User: The target is the antirestriction protein KlcA from Burkholderiaceae.

Target sequence: MNQTTETHGIVATIVPEDRRMEILPRYFGKHMIRAEFAVYTAMSSLCPTYHGGFWDYVELSNGAFYMTPRLDGPLPITCDGNGYDGEMSSDAAGIVASLFAMNAMAWSTEDPHFTELYHRLLAFVPSHPEAREIFAAVD

Starting nanobody: QVQLQESGGGLVQAGGSLRLSCAASGNIKPNDNMGWYRQAPGKEREFVAGIIKFMILYADSVKGRFTISRDNAKNTVYLQMNSLKPEDTAVYYCAAPERFSLERYWGQGTQVTVSS

Here is the predicted structure of the unmutated complex.
């Protein structure tokens, strides 16, 4: 499929309150506690103004999901490793934190499920309004 | 093409320390993942420690005893291993990513033997 010439609708849907408890087991499986904390750790490292709070879950129609903090933005985001220094919405920052966590879980667990989640979430990024910022941060 | 060379292994008594080094050469970026895995005889290779972009991760069995660090100017990652136990005996492998695939290049390995 040629994603550079078409906008294909990977649909992103905010998970309602009554389904929250099933999401992390569904997507993270037996590693869910570690994966969840990897997301929070990634966010803490990326965003100097982040100090916790409530997170939403967003399901993607291609079989992945991401987590996003409920913060008013734009948020300052820095990635020391690649020199990124900019601002993002909380939605974009959540995608970045989720990608970093999935990358970390893929390496530490060697579970191909995390590699699959990573690539499916990455496939959503080109359609995001902040794609340029997201790609720059995760590069 | 990435090439990885581990060094610093050897024989040590339980409770002792070793420092492993992994020098990387070729097409590697300073912020790419680098990590350590180990394989004991008759067992599958397991993750030990990694710097995954900016995140530092450890296997539960080594937390508080091992420390991973990186010198980006030298493209070298280090594993400081303290309070070594006989169950840490293994061949230790350095790993670096193949770009965009999360697949890994591996070094040749360095033997660590911890005697009781």
């Amino acid at each position: 499929m040629n994603q550079t010439t078409e906008t294909h609708g990977i649909v992103a849907t905010i998970v309602p309150e009554d389904r929250r408890m099933e999401i992390l087991p569904r997507y993270f499986g037996k590693h869910m506690i570690r994966a969840e904390f990897a997301v929070y750790t990634a966010m803490s490292s990326l965003c100097p103004t982040y100090h916790g709070g409530f997170w939403d879950y967003v399901e993607l129609s291609n079989g992945a999901f991401y987590m996003t903090p409920r913060l008013d933005g734009p948020l300052p985001i820095t990635c020391d490793g690649n020199g990124y220094d900019g601002e993002m919405s909380s939605d974009a920052a959540g995608i970045v934190a989720s990608l970093f966590a999935m990358n970390a879980m893929a390496w530490s667990t060697e579970d191909p499920h995390f590699t699959e989640l990573y690539h499916r979430l990455l496939a959503f990024v080109p359609s995001h309004p902040e794609a340029r910022e997201i790609f720059a941060a995760v590069d | 093409q990435v090439q990885l060379q581990e060094s610093g292994g050897g024989l040590v008594q339980a409770g002792g320390s070793l420092r492993l080094s992994c020098a990387a050469s070729g097409n590697i970026k300073p912020n790419d993942n680098m990590g350590w895995y180990r394989q004991a005889p008759g067992k599958e290779r397991e993750f030990v420690a990694g710097i995954i972009k900016f995140m530092i991760l450890y296997a539960d069995s080594v937390k508080g005893r091992f420390t991973i660090s990186r010198d980006n100017a030298k493209n070298t990652v280090y594993l400081q291993m303290n309070s070594l136990k006989p169950e840490d005996t293994a061949v230790y492998y350095c790993a670096a990513p193949e770009r965009f695939s999360l697949e890994r290049y591996w070094g040749q390995g360095t033997q660590v033997t911890v005697s009781s």

Model: All structures and outcomes here are computed predictions, not experimental measurements.

User: What does mutating the binder's arginine 99 to histidine do?

Model: The modelled interface improves, and this becomes the working design. In CDR3, Arg99 only grazes the target's Asp139, and His99 has no steady partner. The binder's Asn31 also loses its contact with target Asn82, so the contacts do not explain the gain.

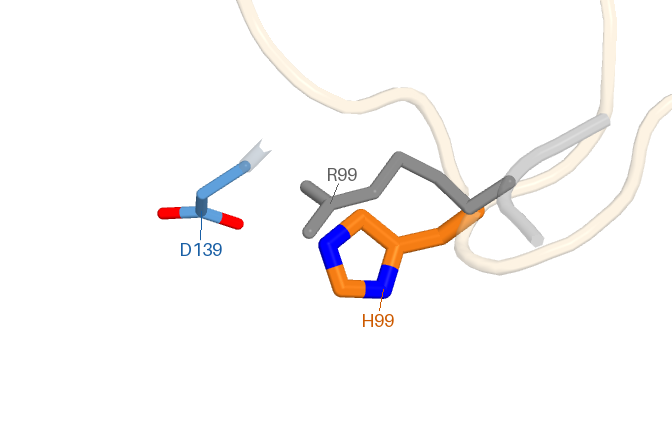
Arginine 99 to histidine near target Asp139, with the old side chain gray, the new one orange and the target's residues blue. In every panel, a dashed line is a polar contact in that particular model; a bond that most other predictions lack is treated as absent in the text.

User: And lysine 53 to tyrosine, in CDR2?

Model: The modelled interface deteriorates sharply. Both side chains rest against the target's Phe100, and tyrosine adds a hydrogen bond to its Asn103. A rigid ring may fit this spot too poorly for that bond to compensate.

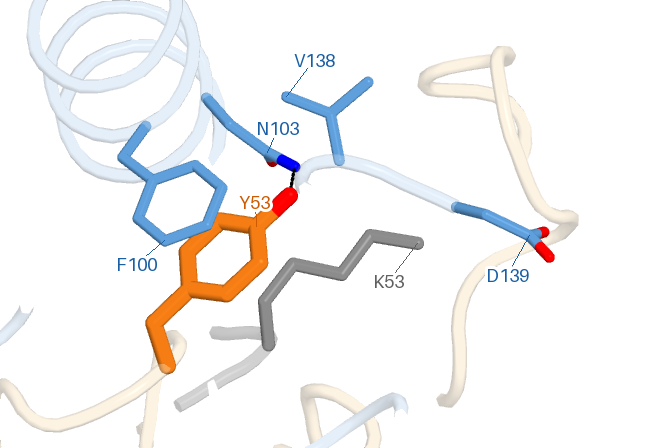
Lysine 53 to tyrosine beside target Phe100 and Asn103.

User: What about alanine 95 to leucine with arginine 104 to lysine?

Model: With this CDR3 pair, the modelled interface deteriorates. Both positions still touch the target's Trp107, but Lys104 lacks arginine's salt bridge to target Glu110, and the binder's Tyr37 stops packing against Trp107. Lysine's shorter reach or crowding by leucine could be responsible.

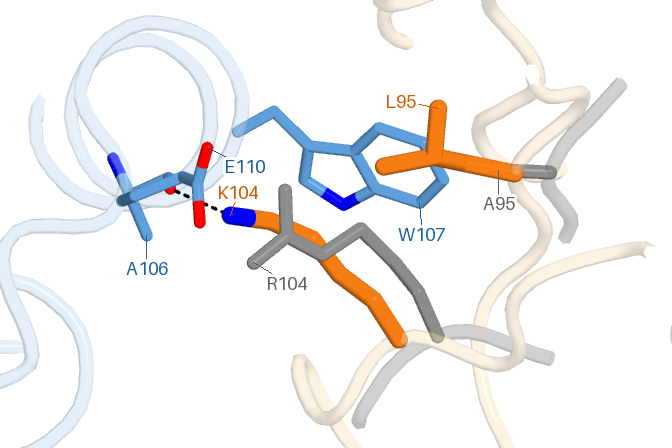
Alanine 95 to leucine and arginine 104 to lysine near target Trp107 and Glu110.

User: How does asparagine 33 to tryptophan fare with leucine 102 to methionine?

Model: The modelled interface deteriorates greatly, and the binder cannot be placed reliably. Beforehand, Asn33 in CDR1 hydrogen-bonds to the target's Asn103 and touches its Trp107, while Leu102 in CDR3 lies against its Thr115 and Tyr118. Tryptophan may be too large here, though neither mutation is tested alone.

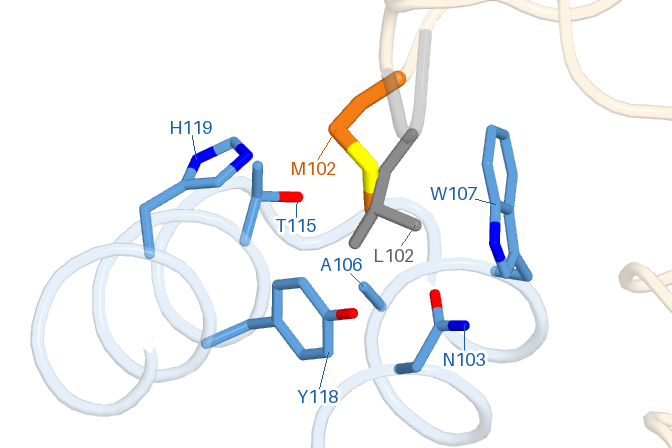
Leucine 102 to methionine near target Thr115, Tyr118 and His119.

User: And asparagine 33 to glycine with methionine 34 to leucine?

Model: Again the modelled interface deteriorates severely, leaving no trustworthy binding arrangement. Glycine removes the side chain that meets the target's Asn103 and Trp107. The binder's Met34 only brushes Trp107, so replacing it might matter more for the nanobody's own packing.

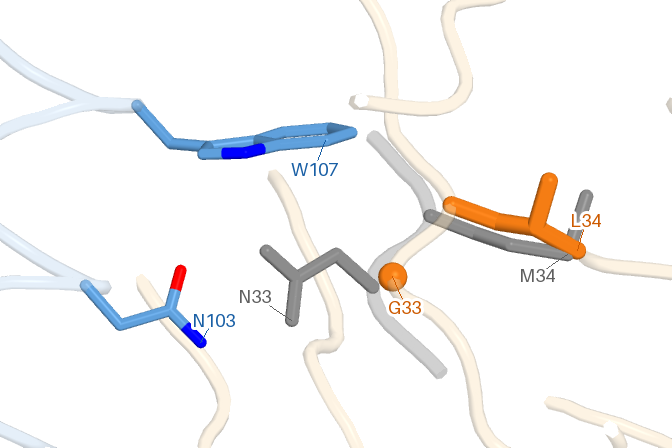
Asparagine 33 to glycine and methionine 34 to leucine, overlaid on the earlier pose beside target Asn103 and Trp107.

User: What happens with serine 101 to threonine, in CDR3?

Model: The modelled interface deteriorates. Neither residue holds a steady target contact, but the salt bridge from binder Arg104 to target Glu110 disappears. The branched side chain may shift the loop.

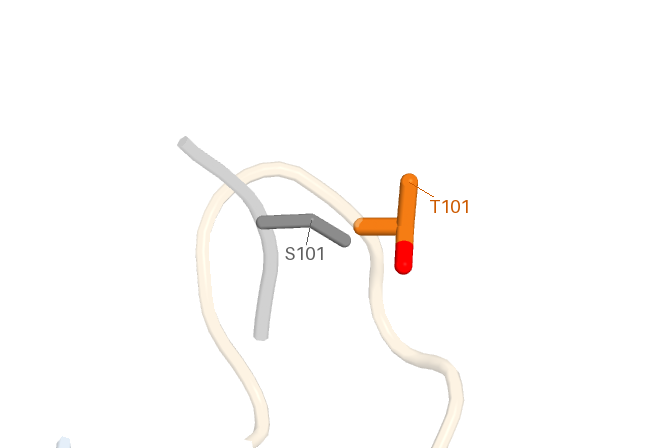
Serine 101 to threonine, with no target residue close enough to draw.

User: How about phenylalanine 54 to tyrosine with alanine 96 to serine?

Model: Together they make the modelled interface deteriorate. Phe54 in CDR2 nestles among the target's Ala42, Ser45, Leu46, Cys79 and Phe100. Tyr54 leaves the first three for the target's loop at Asp80 and Gly81, hydrogen-bonding to the Gly81 backbone. The largely nonpolar pocket may disfavor a hydroxyl. Binder position 96 only skims target Trp107 either way, but could contribute indirectly.

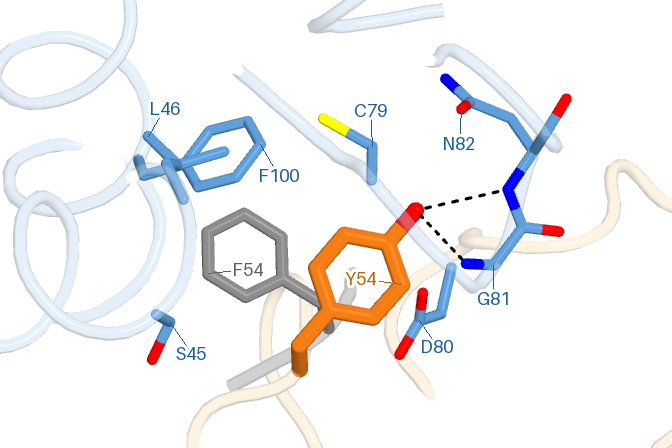
Phenylalanine 54 to tyrosine among target Leu46, Cys79, Gly81 and Phe100.

User: What does proline 97 to methionine do?

Model: The modelled interface improves, so Met97 joins His99 in the working design. Both proline and methionine contact the target's Trp107. Elsewhere, binder Asn31, Lys53 and His99 gain hydrogen bonds to target Asp139, Val138 and Asn103, respectively, while losses include the salt bridge from binder Lys29 to Asp139. Removing proline's backbone constraint may let CDR3 settle more favorably.

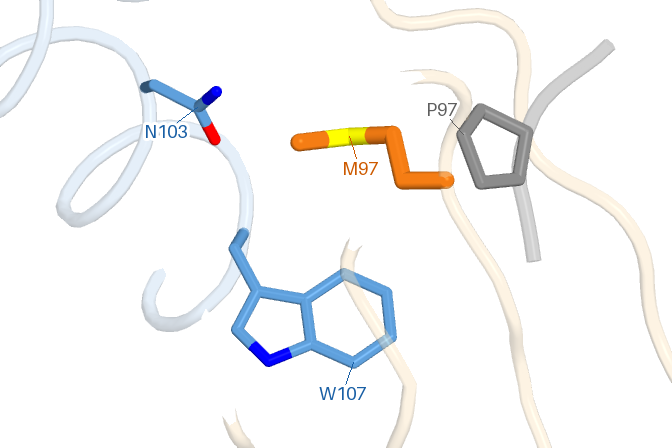
Proline 97 to methionine beside target Asn103 and Trp107.

User: And leucine 57 to glutamine?

Model: In this trial the modelled interface deteriorates. Leu57 in CDR2 sits against the target's Ala104, which glutamine hardly reaches. Binder Phe54 also loses target Leu46 and Cys79, though it regains Ala42. A polar amide is probably a poorer partner for alanine's methyl group.

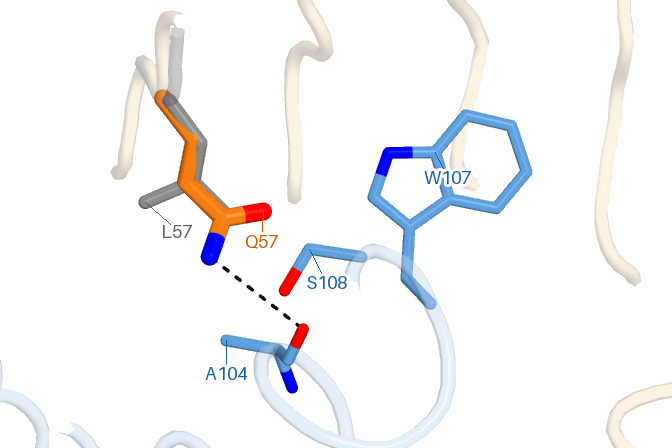
Leucine 57 to glutamine near target Ala104, Trp107 and Ser108.

User: What about serine 101 to phenylalanine with leucine 102 to valine?

Model: The modelled interface deteriorates markedly. In the working design, the Ser101 backbone hydrogen-bonds to the target's His119, and Leu102 touches its Asn103, Thr115 and Tyr118. Phe101 trades that bond for packing against target Asn103, Ala106 and Tyr118, while the shorter Val102 has no stable contact. The ring may displace its neighbor.

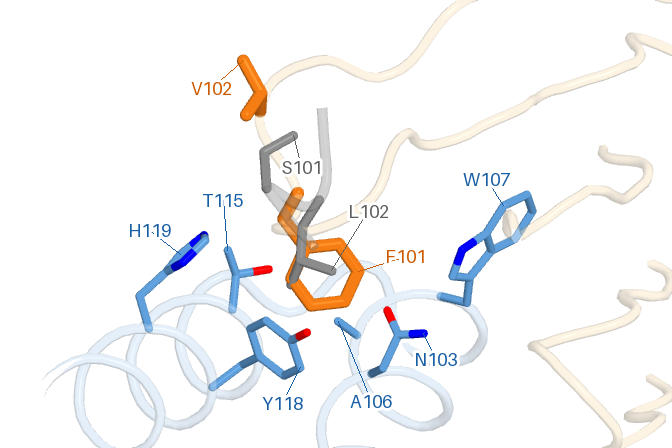
Serine 101 to phenylalanine and leucine 102 to valine near target Asn103 and Tyr118, with the old binder overlaid on the new pose.

User: How does serine 101 to threonine fare now that Met97 is present?

Model: The modelled interface is essentially unchanged, and the working design keeps serine. Threonine preserves the backbone hydrogen bond to target His119, and binder Trp106 gains contact with target Glu110. The same mutation can evidently fare differently when its surrounding loop changes.

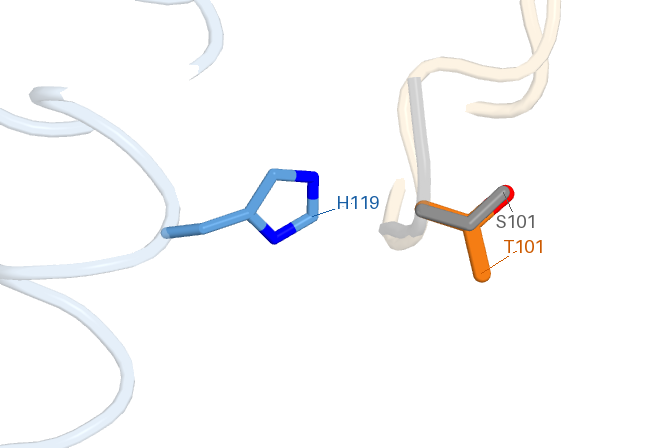
Serine 101 to threonine beside target His119.

User: And alanine 95 to glycine with leucine 102 to aspartate?

Model: A large deterioration of the modelled interface follows. Gly95 nearly loses touch with the target's Trp107. Asp102 hydrogen-bonds to target His119 but gives up leucine's packing, and binder Lys53 and His99 lose hydrogen bonds. Both mutations remove nonpolar surface, a plausible cost.

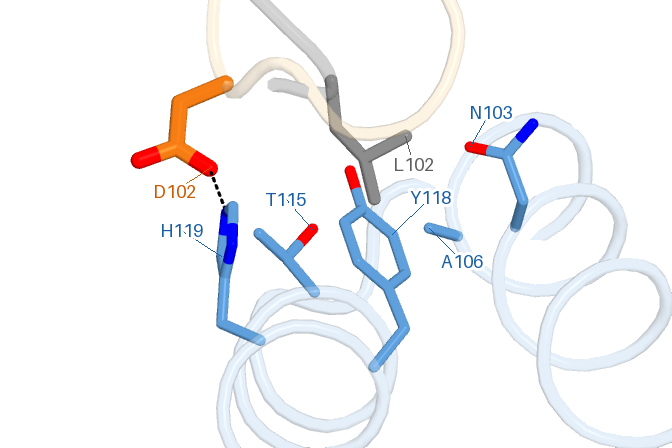
Leucine 102 to aspartate near target Thr115, Tyr118 and His119.

User: What comes of isoleucine 52 to serine with leucine 102 to proline?

Model: The modelled interface deteriorates drastically, with no dependable placement of the binder. Ile52 in CDR2 ordinarily covers the target's Asn103, Ala104 and Trp107. Serine offers less packing surface, and proline may distort CDR3 where Leu102 meets the target, but their effects cannot be separated.

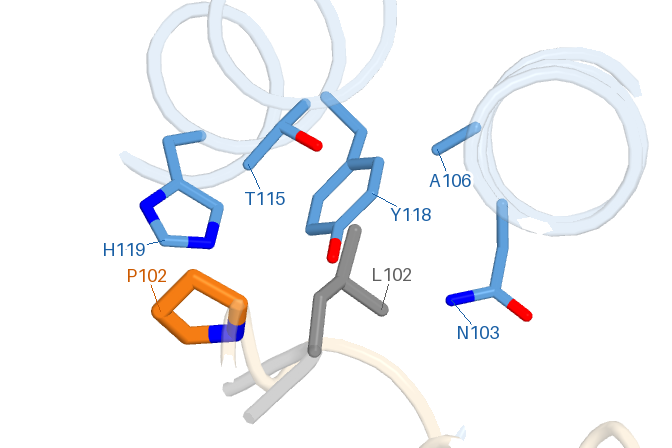
Leucine 102 to proline near target Asn103, Thr115 and Tyr118.

User: How about leucine 57 to isoleucine with arginine 104 to serine?

Model: Here the modelled interface deteriorates steeply. Ile57 loses the target's Ala104 and only grazes its Ser108. Arg104 lies against target Trp107 and hydrogen-bonds to the backbones of Ala106 and Trp107, whereas Ser104 keeps none of this, presumably for lack of reach. Either loss could matter.

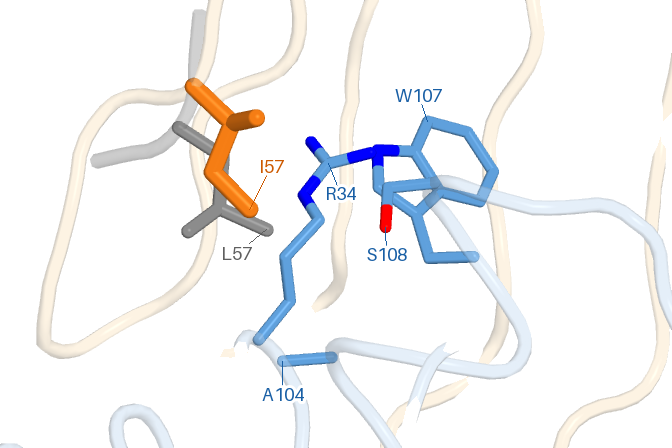
Leucine 57 to isoleucine near target Ala104, Trp107 and Ser108.

User: And the binder's phenylalanine 100 to arginine?

Model: The modelled interface deteriorates. This CDR3 phenylalanine contacts the target's Leu122, Phe135 and Val138, and its backbone hydrogen-bonds to target Tyr118. Arginine exchanges these for a salt bridge with target Asp139, which apparently does not repay the lost hydrophobic packing.

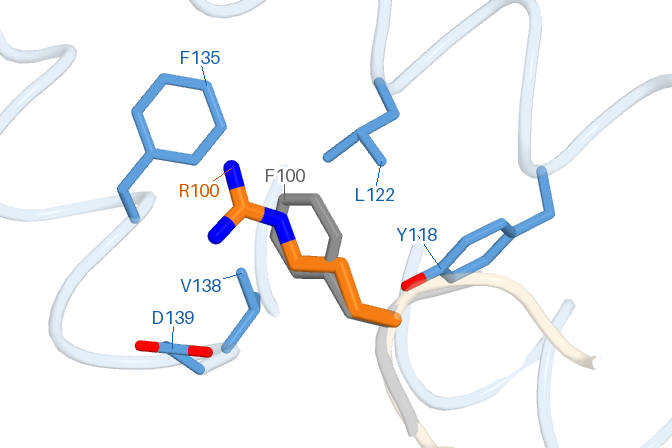
Phenylalanine 100 to arginine among target Leu122, Phe135, Val138 and Asp139.

User: What does methionine 34 to proline do with isoleucine 52 to asparagine?

Model: The pair makes the modelled interface deteriorate greatly. Position 34 still just brushes the target's Trp107, while Asn52 keeps Trp107 but loses target Asn103 and Ala104. Binder Tyr37, Lys53 and Phe54 each lose a contact too. Proline may disturb the backbone, compounding the reduced packing.

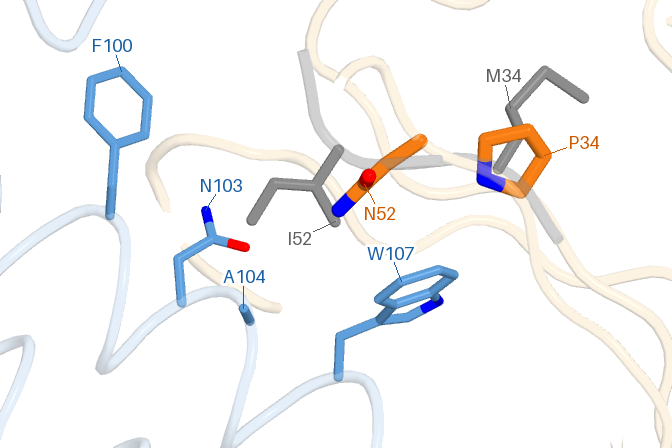
Methionine 34 to proline and isoleucine 52 to asparagine near target Asn103, Ala104 and Trp107.

User: And isoleucine 52 to arginine with lysine 53 to leucine?

Model: The modelled interface improves greatly, and both mutations enter the working design. Arg52 gives up isoleucine's packing but hydrogen-bonds to the target's Val138 backbone, previously a partner of Lys53. Leu53 keeps contact with target Phe100 and adds Gly81 and Asn82. Binder Phe54 regains target Ala42, although CDR3 sheds some contacts. The pair seems to divide lysine's polar and nonpolar roles, but neither can be credited alone.

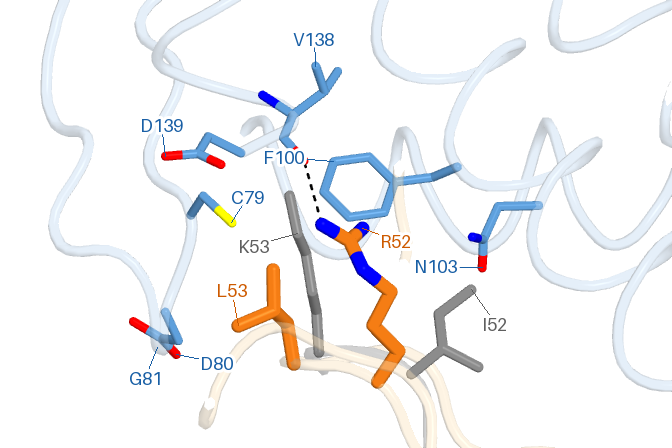
Isoleucine 52 to arginine and lysine 53 to leucine near target Gly81, Phe100 and Val138.

User: Which design is best overall?

Model: The one carrying Arg52, Leu53, Met97 and His99, whose modelled interface is confidently predicted and much improved over the start.

Its sequence: QVQLQESGGGLVQAGGSLRLSCAASGNIKPNDNMGWYRQAPGKEREFVAGIRLFMILYADSVKGRFTISRDNAKNTVYLQMNSLKPEDTAVYYCAAMEHFSLERYWGQGTQVTVSS

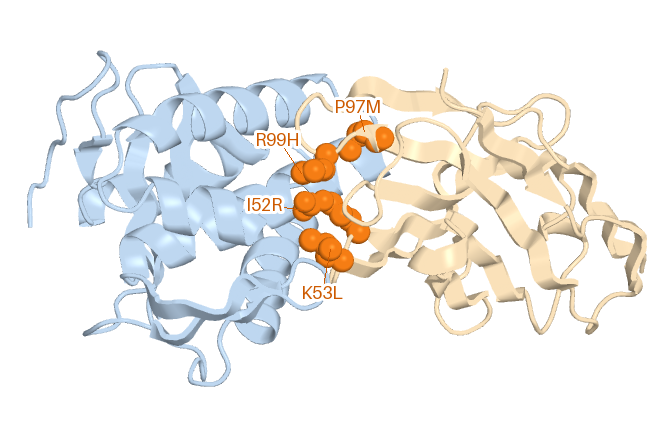
The final complex, with the target pale blue, the binder pale orange and side chains that differ from the start as orange spheres.

User: What does this target want from a binder?

Model: The predictions favor surrounding the target's Trp107 with binder Asn33, Tyr37, a small Ala95, a flexible Met97 and a long, hydrogen-bonding Arg104. In CDR2 they favor Arg52 reaching the target's Val138 backbone, paired with Leu53, plus nonpolar Phe54 and Met55 around target Phe100 and Leu57 on target Ala104. In CDR3 they favor His99 beside target Asp139, an aromatic Phe100 on target Leu122, and Leu102 against target Thr115 and Tyr118.

They disfavor tyrosine at binder position 53, glutamine at 57 and arginine at 100. Replacing Asn33, Phe54, Ala95, Leu102 or Arg104 also looks costly, though that evidence comes only from paired mutations. In these models, a new polar contact seldom makes up for lost nonpolar packing.